# Nanobody substitutions against a DUF3788 protein

The target was a DUF3788 domain-containing protein from Bacteroidota.

Target sequence: MDDLSIFPDKAKKPTENNLASKLGKTHDLWKKINSLVLEKYPEGAEEWFYSGKKYGWNYRIKDKKRAIIYFSPRDNFFKAGFIFGNRALKDIMESTISDTIKEELRRAPKYGEGTGLRLDIINDGIIPDIEQLINFKLKY

Starting nanobody, numbered sequentially rather than by an antibody scheme: QLQLVESGGGLVQAGGSMRLSCAASRNITNATVGWHRQAPGKQRELVAKIFKEFINYADSVKGRFTISRDNTKNTVYLQMNSLKVEDTAVYYCAAHDFDTAKTYWGQGTQVTVSS

Predicted complex (target, then binder):
Amino acid sequence: MDDLSIFPDKAKKPTENNLASKLGKTHDLWKKINSLVLEKYPEGAEEWFYSGKKYGWNYRIKDKKRAIIYFSPRDNFFKAGFIFGNRALKDIMESTISDTIKEELRRAPKYGEGTGLRLDIINDGIIPDIEQLINFKLKY
Amino acid sequence: QLQLVESGGGLVQAGGSMRLSCAASRNITNATVGWHRQAPGKQRELVAKIFKEFINYADSVKGRFTISRDNTKNTVYLQMNSLKVEDTAVYYCAAHDFDTAKTYWGQGTQVTVSS
């Protein structure tokens, strides 16, 4: 299922070894993105959370108000998730973020919390965009 | 507050090479820096961008162009090989600043590839 974590069982909270095994080569990218967030916001609180049978176990880094970023583990890759308010969206659309990401945001459904973005992290080519997205998230 | 100055453009024959430089007014070690180009009558498009060791290239330039940087000189380079007439454009340096989350642009340098 496209929405379901590779860790679906509520009774089996993921360990670091579980994560490394399932992510394969992309585990290094997960750690790198995690480090980028914490370098920019050292007080970030990291946690696994279970979101029911539809979504399973996922991971987030939070400040006191909201998640800065979500991580959704899959088989040999993961998804990075953001929720952006309107000011951040305006900045993103005027930025050097790749056109593919901008188009994804244009199509994304809007919710009370903002506009969701979920990106597949398969290789390191996306890291420059991820760095910029973190900056936009932390600005507002 | 961050100034970017491009240099190295000019006229080159198809199949030739050229190196562009983008000099920044201050330290860009932790910035995302890239090259964009705009051909006459077209939208500005990404060519390449770099953040630390991570690089993204447009498909149209992969294998021909190489982005690099020298943090001791606050400079980003674009090495352009096997140039084509289609590469003719004004090339702009752009930087995304961590502290402000703003994009800063240079004034551009013309690259003209003749057949």

Every structure and binding outcome here was computed, and none was measured.

## CDR2 and CDR3 against the target's helices

With Phe54→Tyr + Asn56→Ser introduced in CDR2, the binder's predicted affinity fell sharply. Tyr54 lay against the target's Lys32, Asp124, Ile127 and Pro128, as phenylalanine had, while the shorter Ser56 lost the hydrogen bond to the backbone of target Gly125. Either that loss or the added ring hydroxyl could have been costly. The starting design remained the incumbent, the best so far.

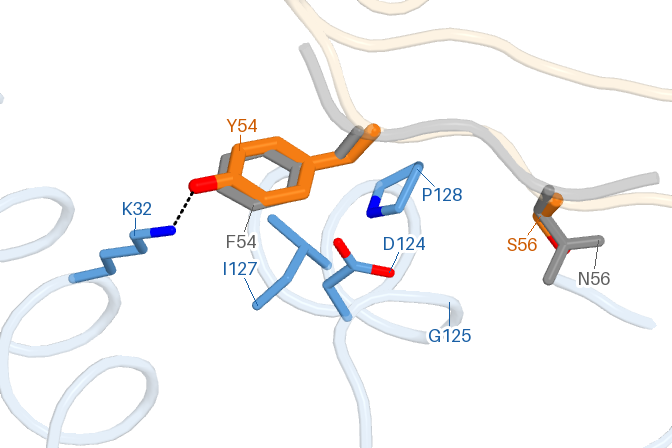
Phe54→Tyr + Asn56→Ser, with old side chains gray, new ones orange, and target Lys32, Asp124, Gly125, Ile127 and Pro128 blue. Dashes in these pictures mark polar contacts in a single prediction; the text goes by what most predictions agree on, which may be fewer bonds.

When His96→Asn + Thr103→Glu was applied to CDR3, modelled binding went far down. The binder's His96 had rested against target Gln132, Asn135 and Phe136, hydrogen-bonding to Asn135, whereas Thr103 had only grazed target Ser95 and Thr96. The variant could not be placed reliably on the target, so blaming the loss of the well-seated histidine ring was only a guess.

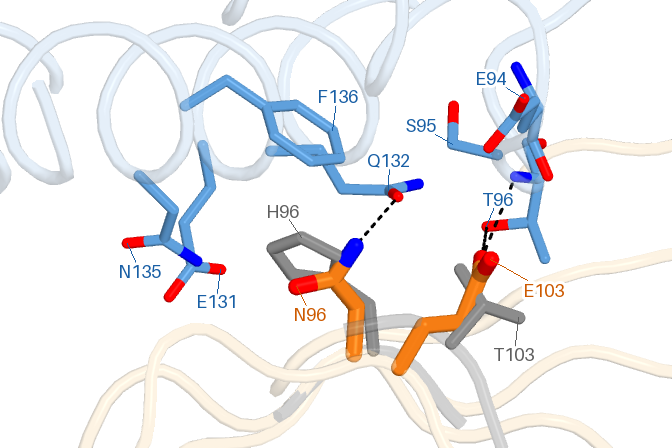
His96→Asn + Thr103→Glu near target Ser95, Thr96, Gln132, Asn135 and Phe136.

## The CDR2 side of the interface

Ile55→Tyr was evaluated for its effect on binding, and the prediction was favorable. Both side chains merely brushed the target's Gly125 and Pro128, so direct contacts did not explain the gain. The neighboring binder residue Asn56 did settle against Gly125, which suggested an indirect effect on how the loop sat. This variant became the incumbent.

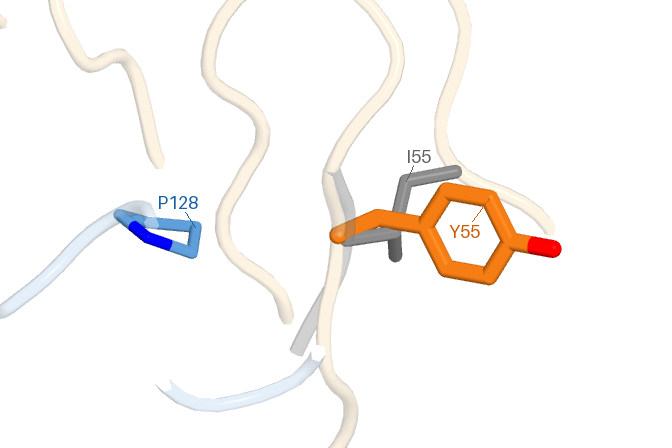
Ile55→Tyr beside target Pro128.

With Phe54→Met introduced, predicted affinity dropped steeply. Methionine still reached the target's Asp124, Ile127 and Pro128 but no longer met its Lys32. A broad, rigid ring probably spanned this patch better than a flexible chain did, perhaps by lying along the hydrocarbon stem of the lysine. Being hydrophobic was apparently not enough.

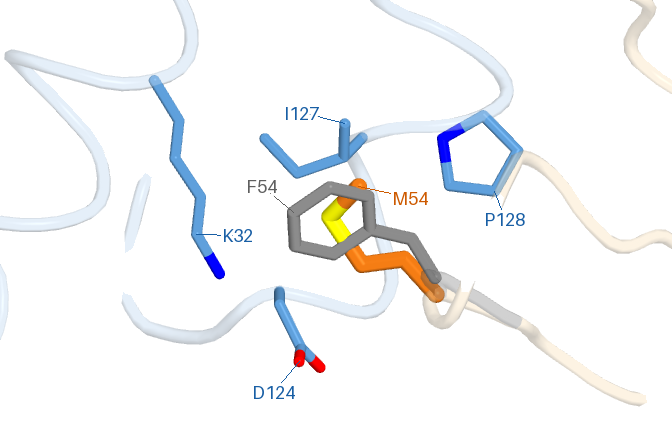
Phe54→Met among target Lys32, Asp124, Ile127 and Pro128.

Applying Phe51→Tyr + Thr100→Glu sent computed binding far down. In CDR2, Tyr51 kept the contacts with target Leu36, Pro128 and Glu131 but lost Ile127. In CDR3, Glu100 made a backbone hydrogen bond to target Lys139, which threonine had hardly reached, while binder His96 lost a hydrogen bond to target Gln132. A hydroxyl may have suited the largely nonpolar surroundings of position 51 poorly, although its effect was not isolated.

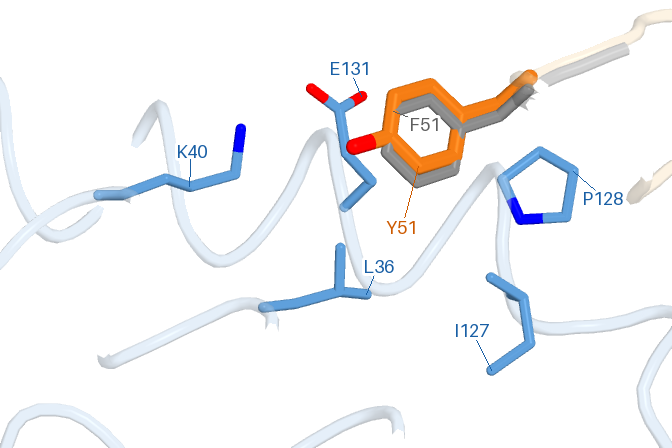
Phe51→Tyr with target Leu36, Lys40, Ile127, Pro128 and Glu131.

The prediction for Phe51→Leu + Tyr55→Phe was strongly unfavorable. Leu51 retained target Pro128 and Glu131 but gave up Leu36 and Ile127, and Phe55 remained as peripheral as tyrosine. The salt bridge from binder Lys52 to target Glu39 disappeared, as did the bond from binder His96 to target Gln132. Leucine was plausibly too small for the patch, though removing the hydroxyl at position 55 may also have mattered.

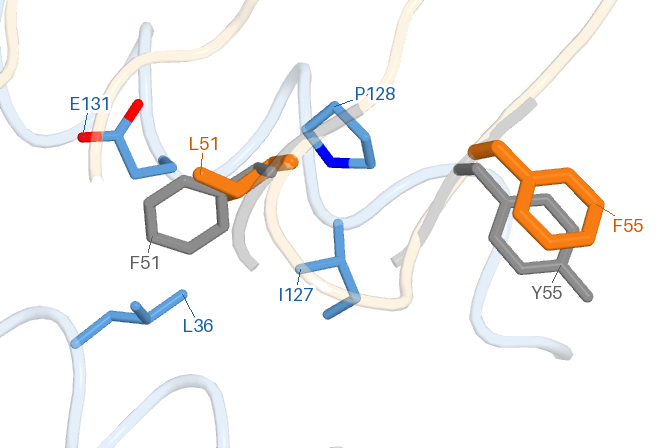
Phe51→Leu + Tyr55→Phe with target Leu36, Ile127, Pro128 and Glu131.

With Lys49→Gln + Phe54→Trp introduced, predicted affinity rose. The binder's Lys49 had formed a salt bridge with target Asp129 and hydrogen bonds to target Gln132 and the Thr96 backbone. Neutral Gln49 hydrogen-bonded to target Ser98, Asp129 and Gln132 and still touched Pro128, while Trp54 presented a larger ring to phenylalanine's former partners.

The framework contacts changed too. Binder His36 gained a hydrogen bond to target Thr96, and binder Leu46 met target Ser98 and bonded through its backbone to Asp99. Binder Trp105 left target Thr96, and the links from binder Lys52 to target Glu39 and from His96 to Gln132 again lost their salt bridge and hydrogen bond, so neither seemed essential. The substitutions could not be credited separately, and both entered the incumbent.

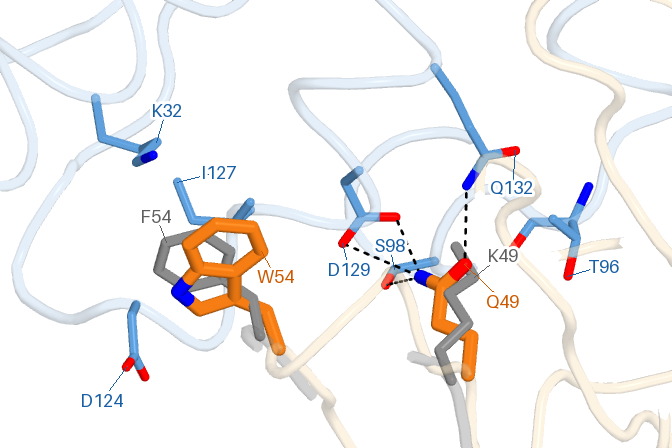
Lys49→Gln + Phe54→Trp with target Lys32, Thr96, Ser98, Asp124, Ile127, Asp129 and Gln132.

## CDR1 facing target Glu131 and Gln132

When Thr32→Tyr + Thr103→Trp was applied, expected binding went down drastically. The binder's Thr32 had hydrogen-bonded to target Glu131 and leaned on Gln132, and its Thr103 had rested on target Ser95. No dependable arrangement of the complex emerged. Crowding by one or both large rings was a reasonable inference, but there were no trustworthy new contacts to check it against.

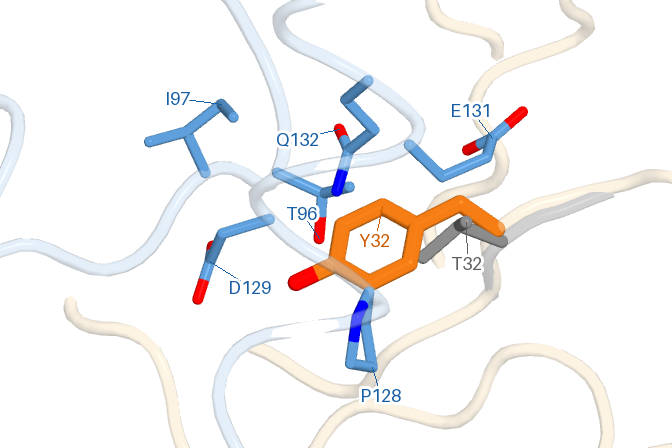
Thr32→Tyr, laid onto the incumbent's pose, with target Thr96, Pro128, Glu131 and Gln132.

Thr32→Val was evaluated alone, and the predicted effect was neutral. Valine has nearly threonine's shape, with a methyl in place of the hydroxyl. It exchanged the hydrogen bond to target Glu131 for simple packing and stayed against Gln132, suggesting that fit mattered more here than the bond. The incumbent kept Thr32.

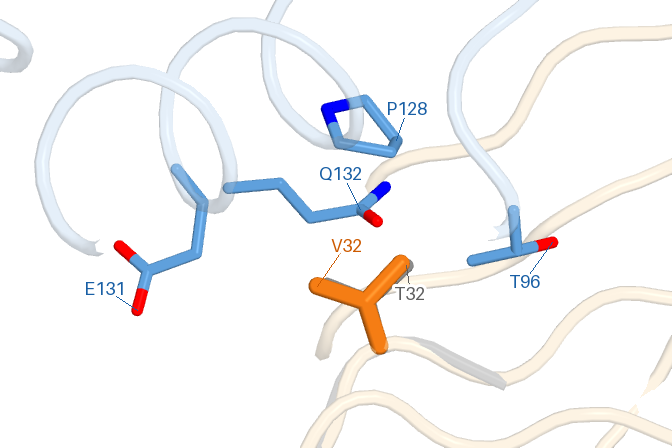
Thr32→Val with target Thr96, Pro128, Glu131 and Gln132.

With Thr32→Glu + Gln49→Lys introduced, modelled affinity fell heavily. The complex was too uncertain to show what replaced the contacts of binder Thr32 and Gln49. Glutamate would have brought a negative charge close to target Glu131, making repulsion a plausible cause. Lysine had been accommodated at position 49 earlier, but its return could also have disturbed the hydrogen-bond network made by glutamine.

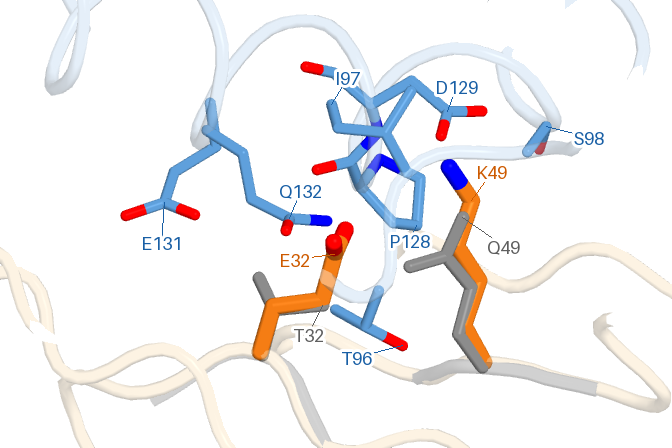
Thr32→Glu + Gln49→Lys, laid onto the incumbent's pose, with target Ser98, Asp129, Glu131 and Gln132.

## Along the target helix from Gly125 to Lys139

When Asn56→Ser + Ala101→Gln was applied, predicted binding stayed about flat. Ser56 still touched target Gly125 but lost asparagine's hydrogen bonds to that residue's backbone and to Asp129. In CDR3, Gln101 left target Asn135, stayed against Lys139 and added a backbone hydrogen bond to it. Elsewhere, binder Thr32 and Phe98 picked up target Pro128 and Asn135 respectively, while binder Phe51 lost target Ile127. Gains and losses may have cancelled, and neither substitution was kept.

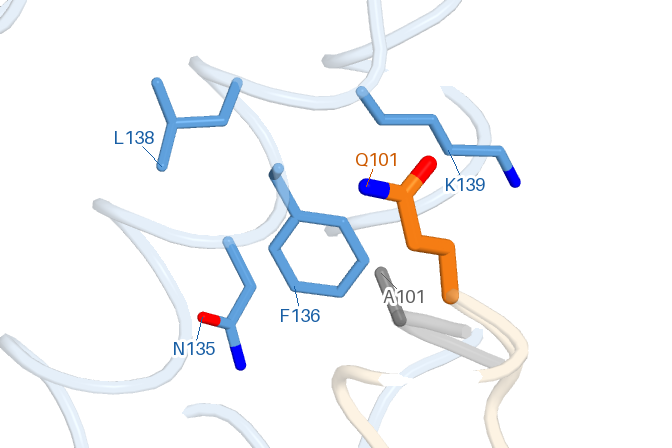
Ala101→Gln with target Asn135, Phe136, Leu138 and Lys139.

For Ala101→Val, the computed verdict was neutral. Valine kept alanine's contacts with target Asn135 and Lys139, reached Phe136, and made a backbone hydrogen bond to Lys139. Meanwhile binder Thr32 lost its bond to target Glu131. Position 101 seemed to have room for a larger side chain without rewarding it, and alanine stayed.

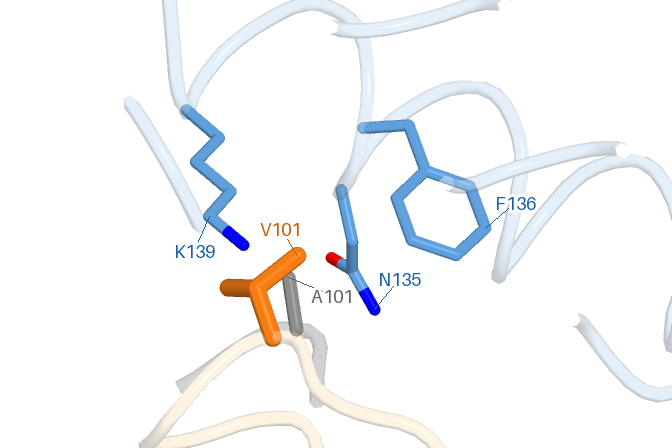
Ala101→Val with target Asn135, Phe136 and Lys139.

With Tyr55→Ile + His96→Phe introduced, predicted affinity fell a long way. Phe96 covered target Gln132, Asn135 and Phe136 but could not reproduce histidine's hydrogen bond to Asn135. Ile55 only skimmed target Gly125, and binder Asn56 traded its bonds to Gly125 and Asp129 for one to target Ser98. Binder Phe98 also left target Lys40. Undoing the earlier gain at position 55 and removing a polar ring at position 96 could both have contributed.

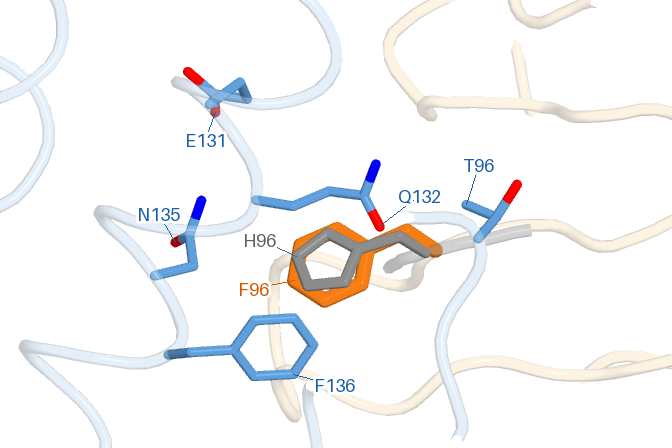
His96→Phe with target Glu131, Gln132, Asn135 and Phe136.

## Between the target's Thr96 loop and Pro128

Applying Gly34→Gln + Asn56→Pro drove modelled binding far down. In CDR1, Gln34 hydrogen-bonded to target Thr96, which glycine had scarcely contacted. Pro56 sat against target Gly125 and Pro128 without asparagine's hydrogen bonds. Binder Lys52 and Glu53 gained salt bridges to target Glu39 and Lys32, but framework His36 lost its bond to target Thr96, and framework Leu46 left target Ser98. Added bulk at position 34 or proline's constrained backbone may have shifted the binder at a cost the new bonds could not repay.

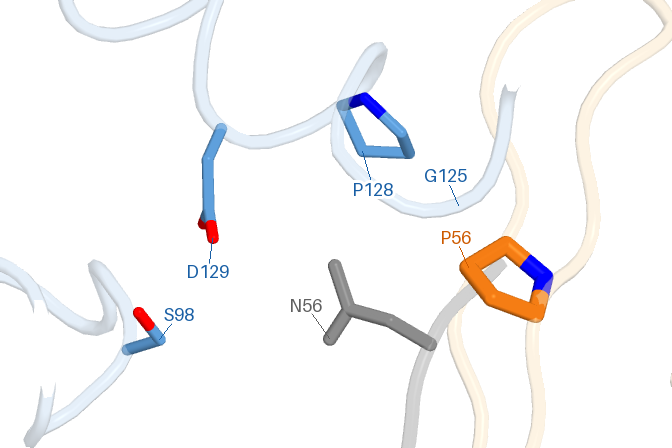
Asn56→Pro with target Ser98, Gly125, Pro128 and Asp129.

Thr32→Val + Gln49→His was evaluated, and the prediction was favorable. Val32 lacked threonine's hydrogen bond but nestled against target Thr96, Pro128, Glu131 and Gln132. His49 replaced glutamine's bonds with one to the backbone of target Thr96 and lay against Ile97 and Pro128. Binder Asn56 lost its bonds to target Gly125 and Asp129. Since Val32 alone had been neutral, the gain probably came from histidine or from the pair packing well together. Both were carried forward.

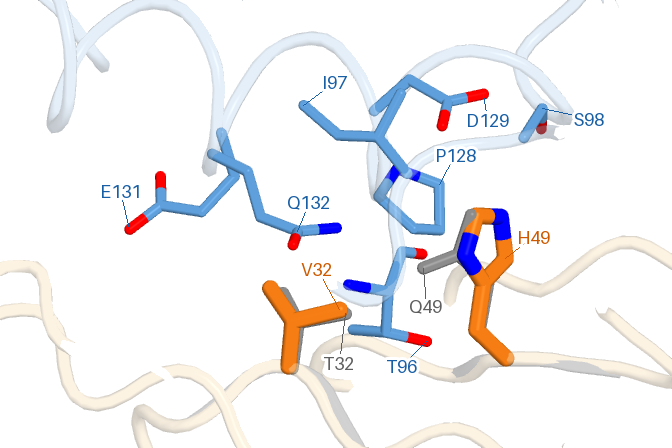
Thr32→Val + Gln49→His with target Thr96, Ile97, Pro128, Glu131 and Gln132.

## The interface as a whole

The best design overall carried Thr32→Val + Lys49→His + Phe54→Trp + Ile55→Tyr. It was predicted to bind far better than the starting nanobody, with a confidently modelled interface.

Its sequence: QLQLVESGGGLVQAGGSMRLSCAASRNITNAVVGWHRQAPGKQRELVAHIFKEWYNYADSVKGRFTISRDNTKNTVYLQMNSLKVEDTAVYYCAAHDFDTAKTYWGQGTQVTVSS

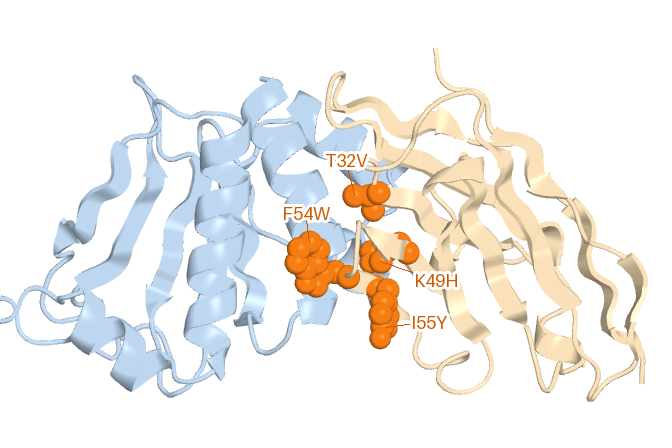
The whole final complex, with the target pale blue, the binder pale orange, and side chains that differ from the start as orange spheres.

The predictions favored a binder that fitted closely along the target's helical stretch from Asp124 to Lys139 while holding the loop around its Thr96. In CDR2, that meant phenylalanine at 51 against target Leu36 and Ile127, tryptophan at 54 between target Lys32 and Pro128, and histidine at 49 facing the loop. Tyrosine at 55 helped despite little direct contact. Position 32 suited a small branched side chain, and position 96 a histidine able both to pack and to bond with target Asn135. Framework His36, Leu46 and Trp105 engaged the loop and its flanks, while position 101 was tolerant.

The predictions argued against methionine at binder position 54. Less firmly, because these came in pairs, they disfavored tyrosine at 54, tyrosine or leucine at 51, bulky or acidic residues at 32, asparagine or phenylalanine at 96, and glutamine at 34 with proline at 56. Overall, they appeared to favor well-fitted side chains over simply adding hydrogen bonds or salt bridges.